# Editing a nanobody against a DUF86 protein

The target was a DUF86 domain-containing protein from Candidatus Berkelbacteria.

Target sequence: MKKNDVIFLEDIIEAVEKIEKFCRGFNSRKFYNNDLIQSAVIRQFEILGEAINHLSSEIKEKHSGINWARAVSFRNILIHGYKEIDYQIVWKTVKTDLPTLKSQVKQILTK

Starting nanobody, numbered sequentially along its chain: DVQLVESGGGLVQPGGSLRLSCAASESIFGVPGMAWYRQGPGEQRELVAVILSKGTKVYADSVKGRFTISRDNAKNMVYLLMSNLRPEDTAVYYCNRVQEGPWGQGTQVTVSS

Predicted complex (target, then binder):
């Protein structure tokens, strides 16, 4: 594991944890009606995708059970239709994909 | 060239607690991650806990909820608080960087009824 990979793995975990913090106490309706939280979450998805892009190909190949392409694509969800971001997809990603990604990334650090 | 010296091991009954210490010879400021490892009799060395530079802590499943890693950058110290110890935790414990540098002598932890 390269030195920079450890840094970017922590960045990934931190981004997910910030999204979880921002959404604490929210349901989908509250999320749809809160531009501030939406913007904060979107920013963290950008940071998350950038950190994954900085990971070495070596670590991504070693941990190919993680869907790195899908994780990077969370950022692309935000780019599609910049006028009409699909916040149902964003909310679903926060609730279903991010907890799994966080657990998988933590397991890289312990293996 | 950083030398790491582990201490705080000993003999303890099941259910007991120990606090391990790791003294670094040089500053660990800027090191991305520090970790505790252990090696049981006839076993390979395994990672048990990690603390990263922003304070993220990650634990092996076998020790979650029982062990706590911490660091004191001012003192160049890394700690492992072990509670509810089990015979399976018997091992020599080592600290190191997550990207593994030279190993210290370790500190023996023995949990026996």
């Amino acid at each position: 594991m390269k030195k920079n990979d450890v840094i970017f793995l922590e960045d990934i975990i931190e981004a997910v944890e910030k999204i979880e913090k921002f959404c604490r106490g929210f349901n989908s309706r509250k999320f749809y009606n809160n531009d501030l939280i939406q913007s904060a979450v979107i920013r963290q998805f950008e940071i998350l995708g950038e950190a994954i892009n900085h990971l070495s190909s070596e670590i991504k190949e070693k941990h190919s059970g993680i869907n790195w392409a899908r994780a990077v694509s969370f950022r692309n969800i935000l780019i599609h239709g910049y006028k009409e971001i699909d916040y149902q997809i964003v909310w679903k990603t926060v609730k279903t994909d991010l907890p799994t990604l966080k657990s998988q990334v933590k397991q890289i650090l312990t293996k | 060239d950083v030398q790491l010296v582990e201490s705080g091991g000993g003999l303890v009954q099941p259910g007991g607690s120990l606090r391990l210490s790791c003294a670094a010879s040089e500053s660990i400021f800027g090191v991305p991650g520090m970790a505790w490892y252990r090696q049981g009799p006839g076993e390979q060395r395994e990672l048990v806990a990690v603390i990263l530079s922003k304070g993220t802590k990650v634990y092996a499943d076998s020790v979650k909820g029982r062990f706590t890693i911490s660091r004191d950058n001012a003192k160049n110290m890394v700690y492992l608080l072990m509670s509810n110890l089990r015979p399976e935790d018997t091992a020599v414990y080592y600290c190191n960087r997550v990207q593994e540098g030279p190993w210290g002598q370790g500190t023996q932890v023995t949990v026996s009824s």

Every structure and binding effect here was predicted by computer, and none was measured at the bench.

## CDR1 and its partners in CDR2 and CDR3

We began with P32V. The nanobody's Pro32, in CDR1, rested against the target's Lys3, Val6 and Ile7. The variant ranked far lower than the starting design, which remained our baseline. It could not be placed reliably on the target. Valine is also small and nonpolar, so perhaps proline's ring mattered for shaping the loop.

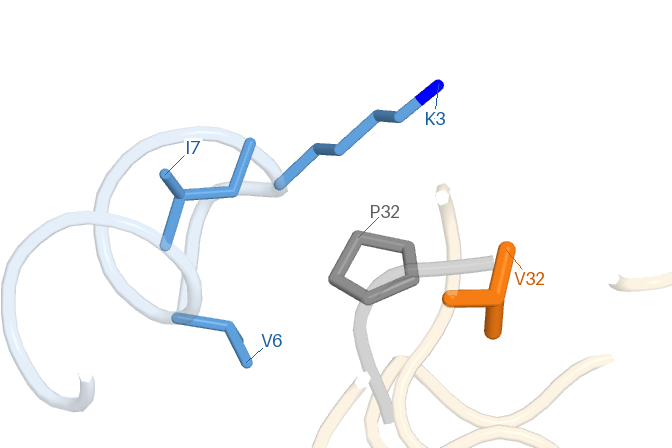
P32V overlaid on the baseline pose, with the old side chain gray, the new one orange, and target Lys3, Val6 and Ile7 blue. The close-ups each come from a single predicted structure, whose polar contacts are dashed; the text goes by what most predictions agree on, which may be fewer bonds.

Next came G33F/V98I, at CDR1 and CDR3 positions that only grazed target Val6. The pair was predicted to impair binding severely and was dropped. No dependable pose emerged. Phenylalanine may have crowded the space beside the loop, although the two edits could not be separated.

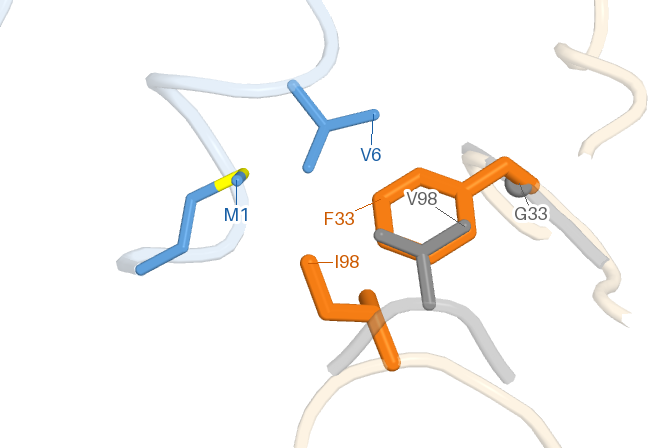
G33F/V98I on the baseline pose, beside target Met1 and Val6.

P32S/V58F changed the proline along with CDR2's Val58, which lay against target Lys106 and Thr110. This design was far inferior by the score. Its placement was uncertain, and either a looser CDR1 or an oversized ring at position 58 could have been responsible.

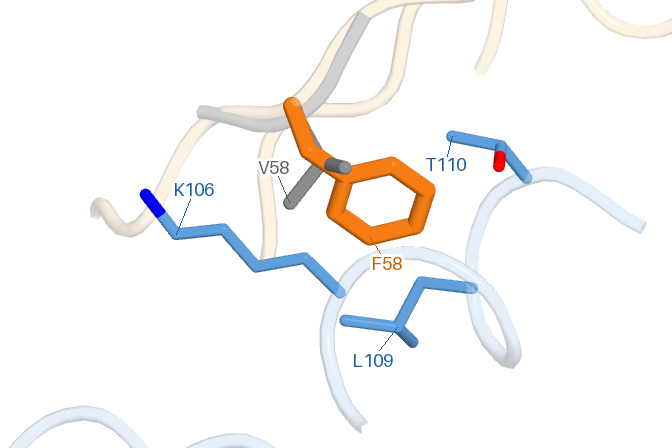
V58F on the baseline pose, facing target Lys106, Leu109 and Thr110.

P32E/V58S put polar side chains at those same two packing sites. It ranked lower and was set aside. There was no trustworthy pose to inspect, but lost nonpolar contact was a plausible cost.

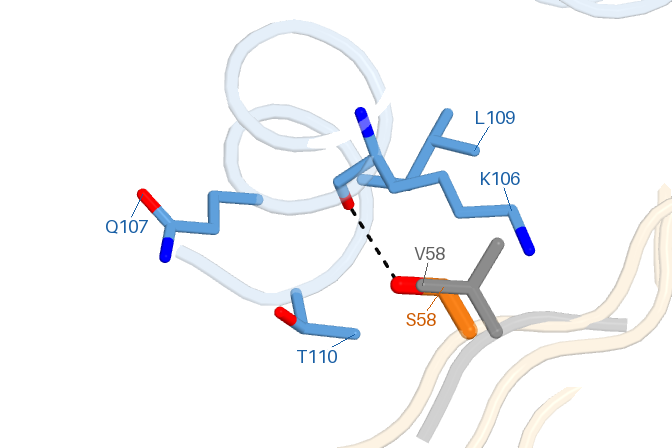
V58S near target Lys106, Gln107, Leu109 and Thr110.

The following step, P32N/L52D/T56F, combined a proline replacement with two CDR2 edits. Leu52 had touched target Glu10 and Leu109, while Thr56 had hydrogen-bonded to target Glu10 and leaned on Ile13. The combination was predicted to diminish binding sharply, and it gave no clear pose. Aspartate may have repelled the glutamate, and phenylalanine had no hydroxyl to offer it.

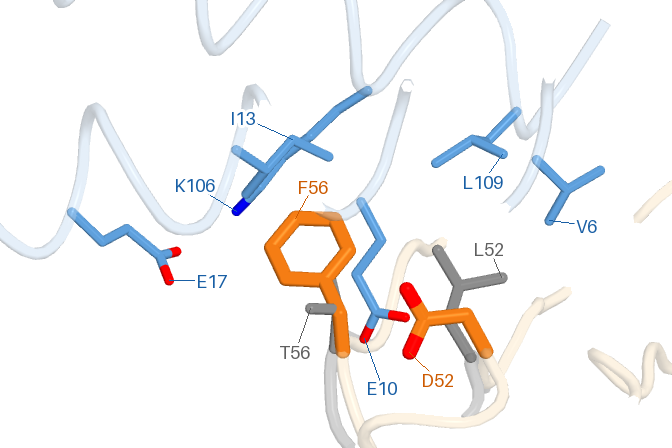
L52D/T56F on the baseline pose, with target residues including Glu10, Ile13 and Leu109.

With P32A/G33K, both edits fell in CDR1, where the old residues faced the target helix around Val6. This variant ranked far lower, with no convincing placement. Losing the proline ring, or adding a positive charge near target Lys3, might have explained it.

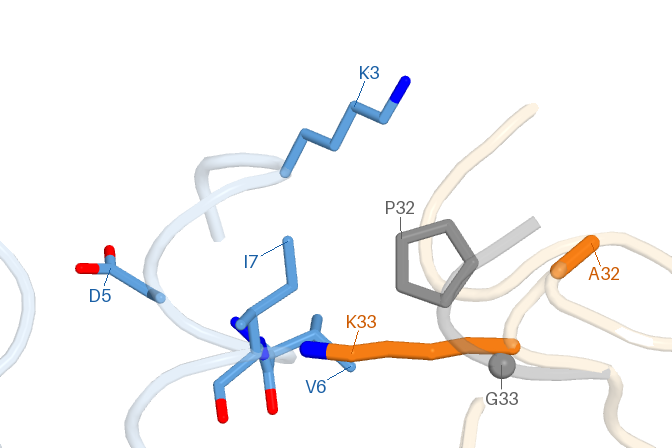
P32A/G33K on the baseline pose, near target Lys3, Asp5, Val6 and Ile7.

V58P/Y59T altered the valine beside target Lys106 and Thr110, and a tyrosine that just brushed Thr110. The pair was predicted to be strongly deleterious, so our baseline was still the starting design. The complex was unresolved. Proline lacks a backbone NH and may have distorted this stretch of CDR2.

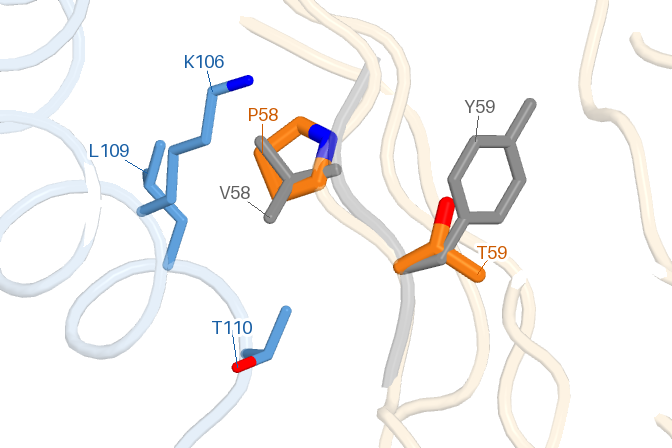
V58P/Y59T on the baseline pose, opposite target Lys106, Leu109 and Thr110.

## CDR2 and the surface around target Glu10

Now consider S53A. The nanobody's Ser53 had hydrogen-bonded to target Glu10 through both its backbone and its hydroxyl. The edit was predicted to improve binding, and it joined the baseline. Ala53 kept only the backbone bond, so the contacts did not explain the gain. Possibly the hydroxyl was redundant among so many donors, and alanine suited the loop better.

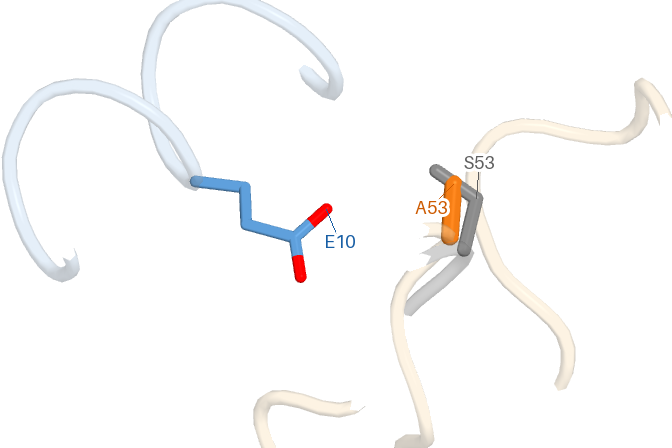
S53A beside target Glu10.

On that new baseline came K54N/T56K. Both old residues had bonded to target Glu10, and Lys54 had also formed salt bridges with target Asp11 and Glu14. The variant was much inferior by the score and was discarded. It had no reliable pose. Apparently a lysine at position 56 could not make up for the original lysine and the threonine hydroxyl, even near an acidic surface.

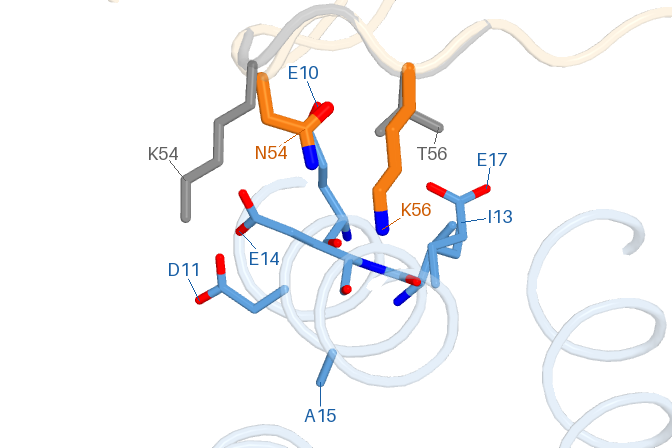
K54N/T56K on the baseline pose, with target residues including Glu10, Asp11 and Glu14.

P32V/G55D/V58L replaced the proline over target Val6, a glycine whose backbone bonded to target Glu10, and the valine against target Lys106 and Thr110. Together the edits were predicted to impair binding greatly. The geometry was uncertain, but I would suspect P32V, which had fared badly alone.

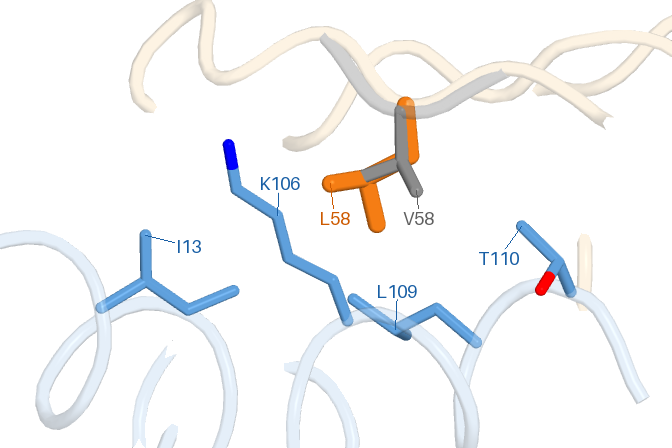
V58L from P32V/G55D/V58L on the baseline pose, near target Ile13, Lys106, Leu109 and Thr110.

L52K/T56Y exchanged two side chains that had packed against target Glu10. The design ranked far below the baseline and could not be positioned with confidence. Lysine might seem a natural partner for glutamate, but any attraction was probably outweighed by lost leucine packing or by tyrosine's bulk.

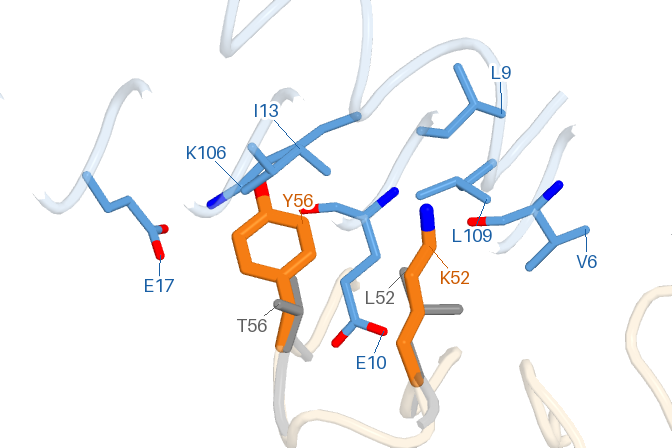
L52K/T56Y on the baseline pose, with target residues including Val6, Glu10, Ile13 and Leu109.

Then V58L was tried alone, lengthening the side chain that met target Lys106 and Thr110. It was predicted to be neutral and was not kept. Leu58 also reached target Leu109, while the nanobody's Thr56 lost contact with target Ile13, so gain and loss may have cancelled.

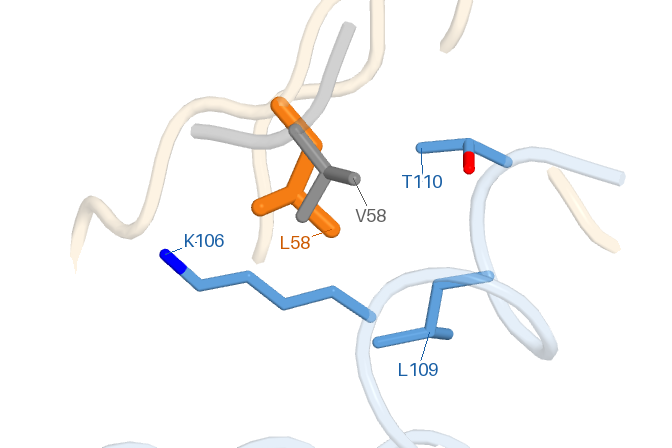
V58L with target Lys106, Leu109 and Thr110.

K54R/T56R/Q99Y changed two partners of target Glu10, plus CDR3's Gln99. In the starting design, that glutamine had bonded to the backbone of target Met1 and Lys2 and touched Lys3 and Val6. The set was predicted to diminish binding steeply. No credible pose was found; three larger side chains may simply not have fitted.

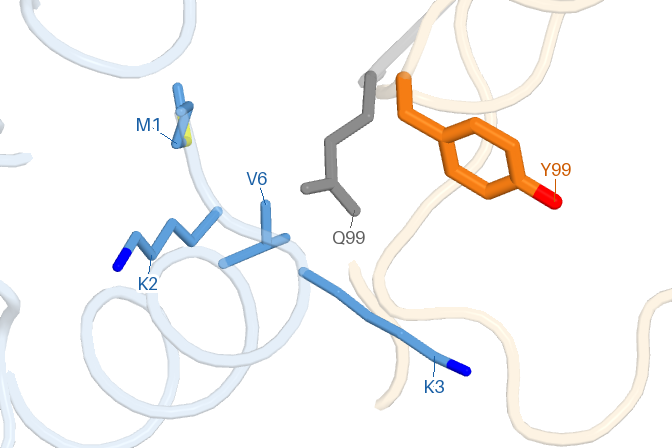
Q99Y on the baseline pose, near target Met1, Lys2, Lys3 and Val6.

G55D by itself gave a side chain to the glycine that bonded to target Glu10. It ranked about level with the baseline, which stayed unchanged. Asp55 preserved the backbone bond, suggesting that this position could tolerate even an acid.

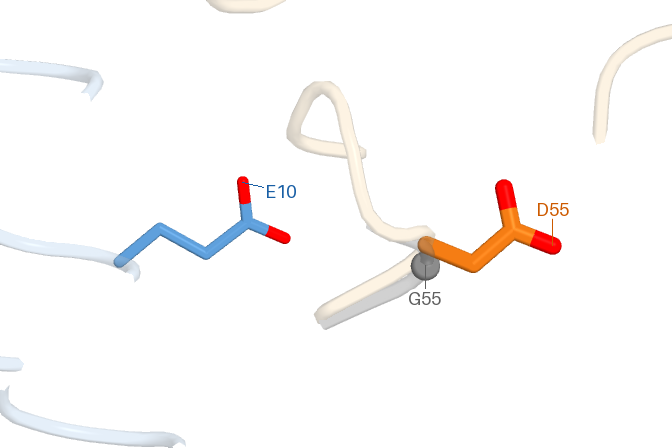
G55D next to target Glu10.

## The patch around target Leu109

G55D/V58L/Y59N brought together edits at the glycine bonded to target Glu10, the valine on target Lys106 and Thr110, and the tyrosine skimming Thr110. The result was superior by the score, and all three edits entered the baseline.

Leu58 again reached target Leu109, this time without costing Thr56 its contact. Asp55 now only grazed target Glu10, and Asn59 stayed peripheral. Because the first two edits had been neutral separately, the gain presumably came from Y59N or from the combination.

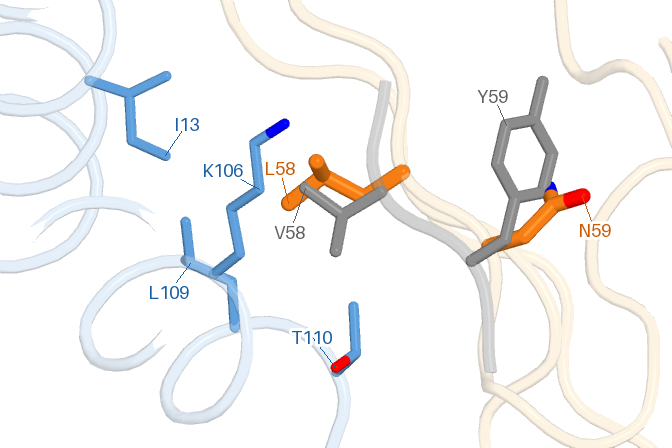
V58L/Y59N with target Ile13, Lys106, Leu109 and Thr110.

G33A/V98Y returned to the two nanobody positions that had scarcely reached target Val6. This pair was predicted to boost binding and was carried forward.

Ala33 still made little contact, but Tyr98 packed against target Met1, Val6 and Leu109 and hydrogen-bonded to the Leu109 backbone. Meanwhile, the nanobody's Leu52 lost its own contact with Leu109. A ring spanning nonpolar residues, anchored by its hydroxyl, offered an appealing explanation, though no variant separated it from G33A.

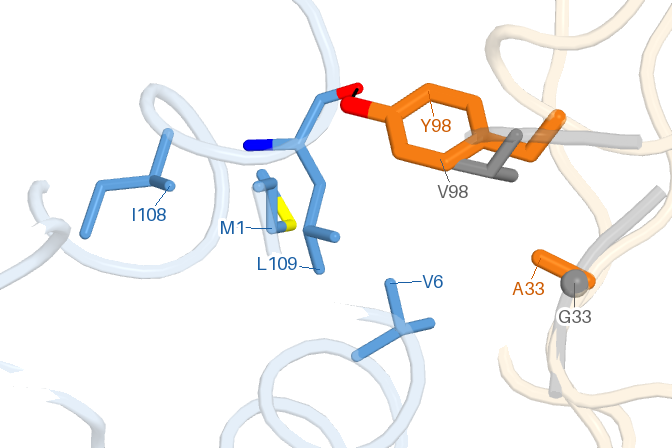
G33A/V98Y with target Met1, Val6, Ile108 and Leu109.

L52Y placed a tyrosine where the leucine now packed only against target Glu10. It was predicted to be highly deleterious, and leucine stayed. The variant's pose was unreliable, but the ring may have been too large for the space beside the glutamate.

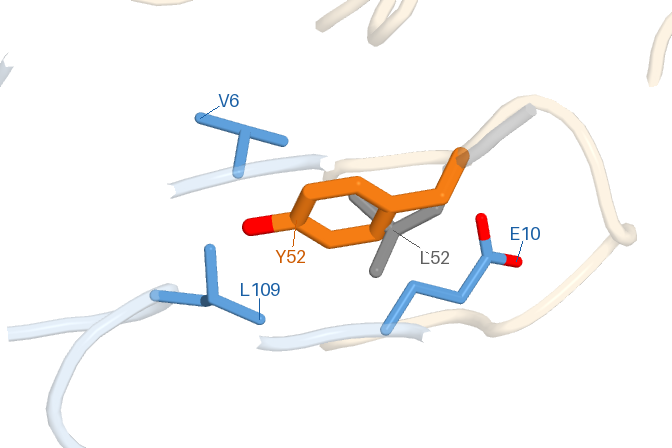
L52Y on the baseline pose, near target Val6, Glu10 and Leu109.

## The interface as a whole

The best design carried G33A/S53A/G55D/V58L/Y59N/V98Y. It ranked far higher than the start, and its interface was predicted with moderate confidence.

Final nanobody: DVQLVESGGGLVQPGGSLRLSCAASESIFGVPAMAWYRQGPGEQRELVAVILAKDTKLNADSVKGRFTISRDNAKNMVYLLMSNLRPEDTAVYYCNRYQEGPWGQGTQVTVSS

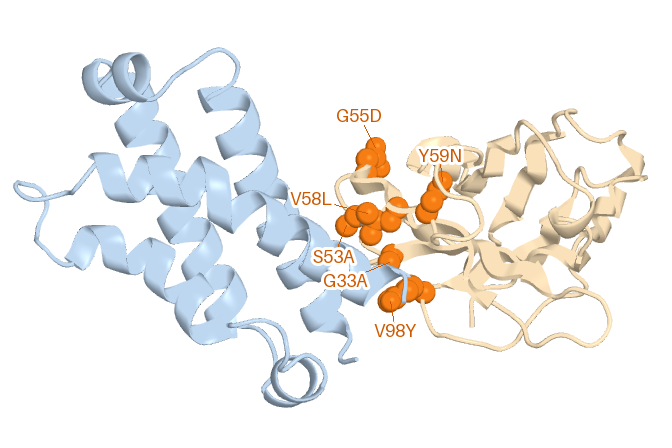
The final complex, with the target pale blue, the nanobody pale orange, and side chains that differ from the start as orange spheres.

So what did this target want? The predictions favored a CDR2 wrapped around target Glu10, with backbone hydrogen bonds from Ala53, Lys54 and Thr56 and another from the threonine hydroxyl. They favored lysine at nanobody position 54, paired with target Asp11 and Glu14, and leucine at position 52.

Around that polar center, they favored nonpolar packing: Pro32 on target Val6 and Ile7, framework Leu47 on target Thr110, and valine or leucine at position 58 against target Lys106 and Thr110. Tyr98, introduced alongside the small Ala33, bridged target Met1, Val6 and Leu109.

The clearest things to avoid were valine at position 32 and tyrosine at position 52, each tested alone. More broadly, every variant that replaced the nanobody's Pro32, Leu52, Lys54 or Thr56 ranked lower. Most carried several edits, so individual blame remained uncertain, but the predictions favored keeping all four.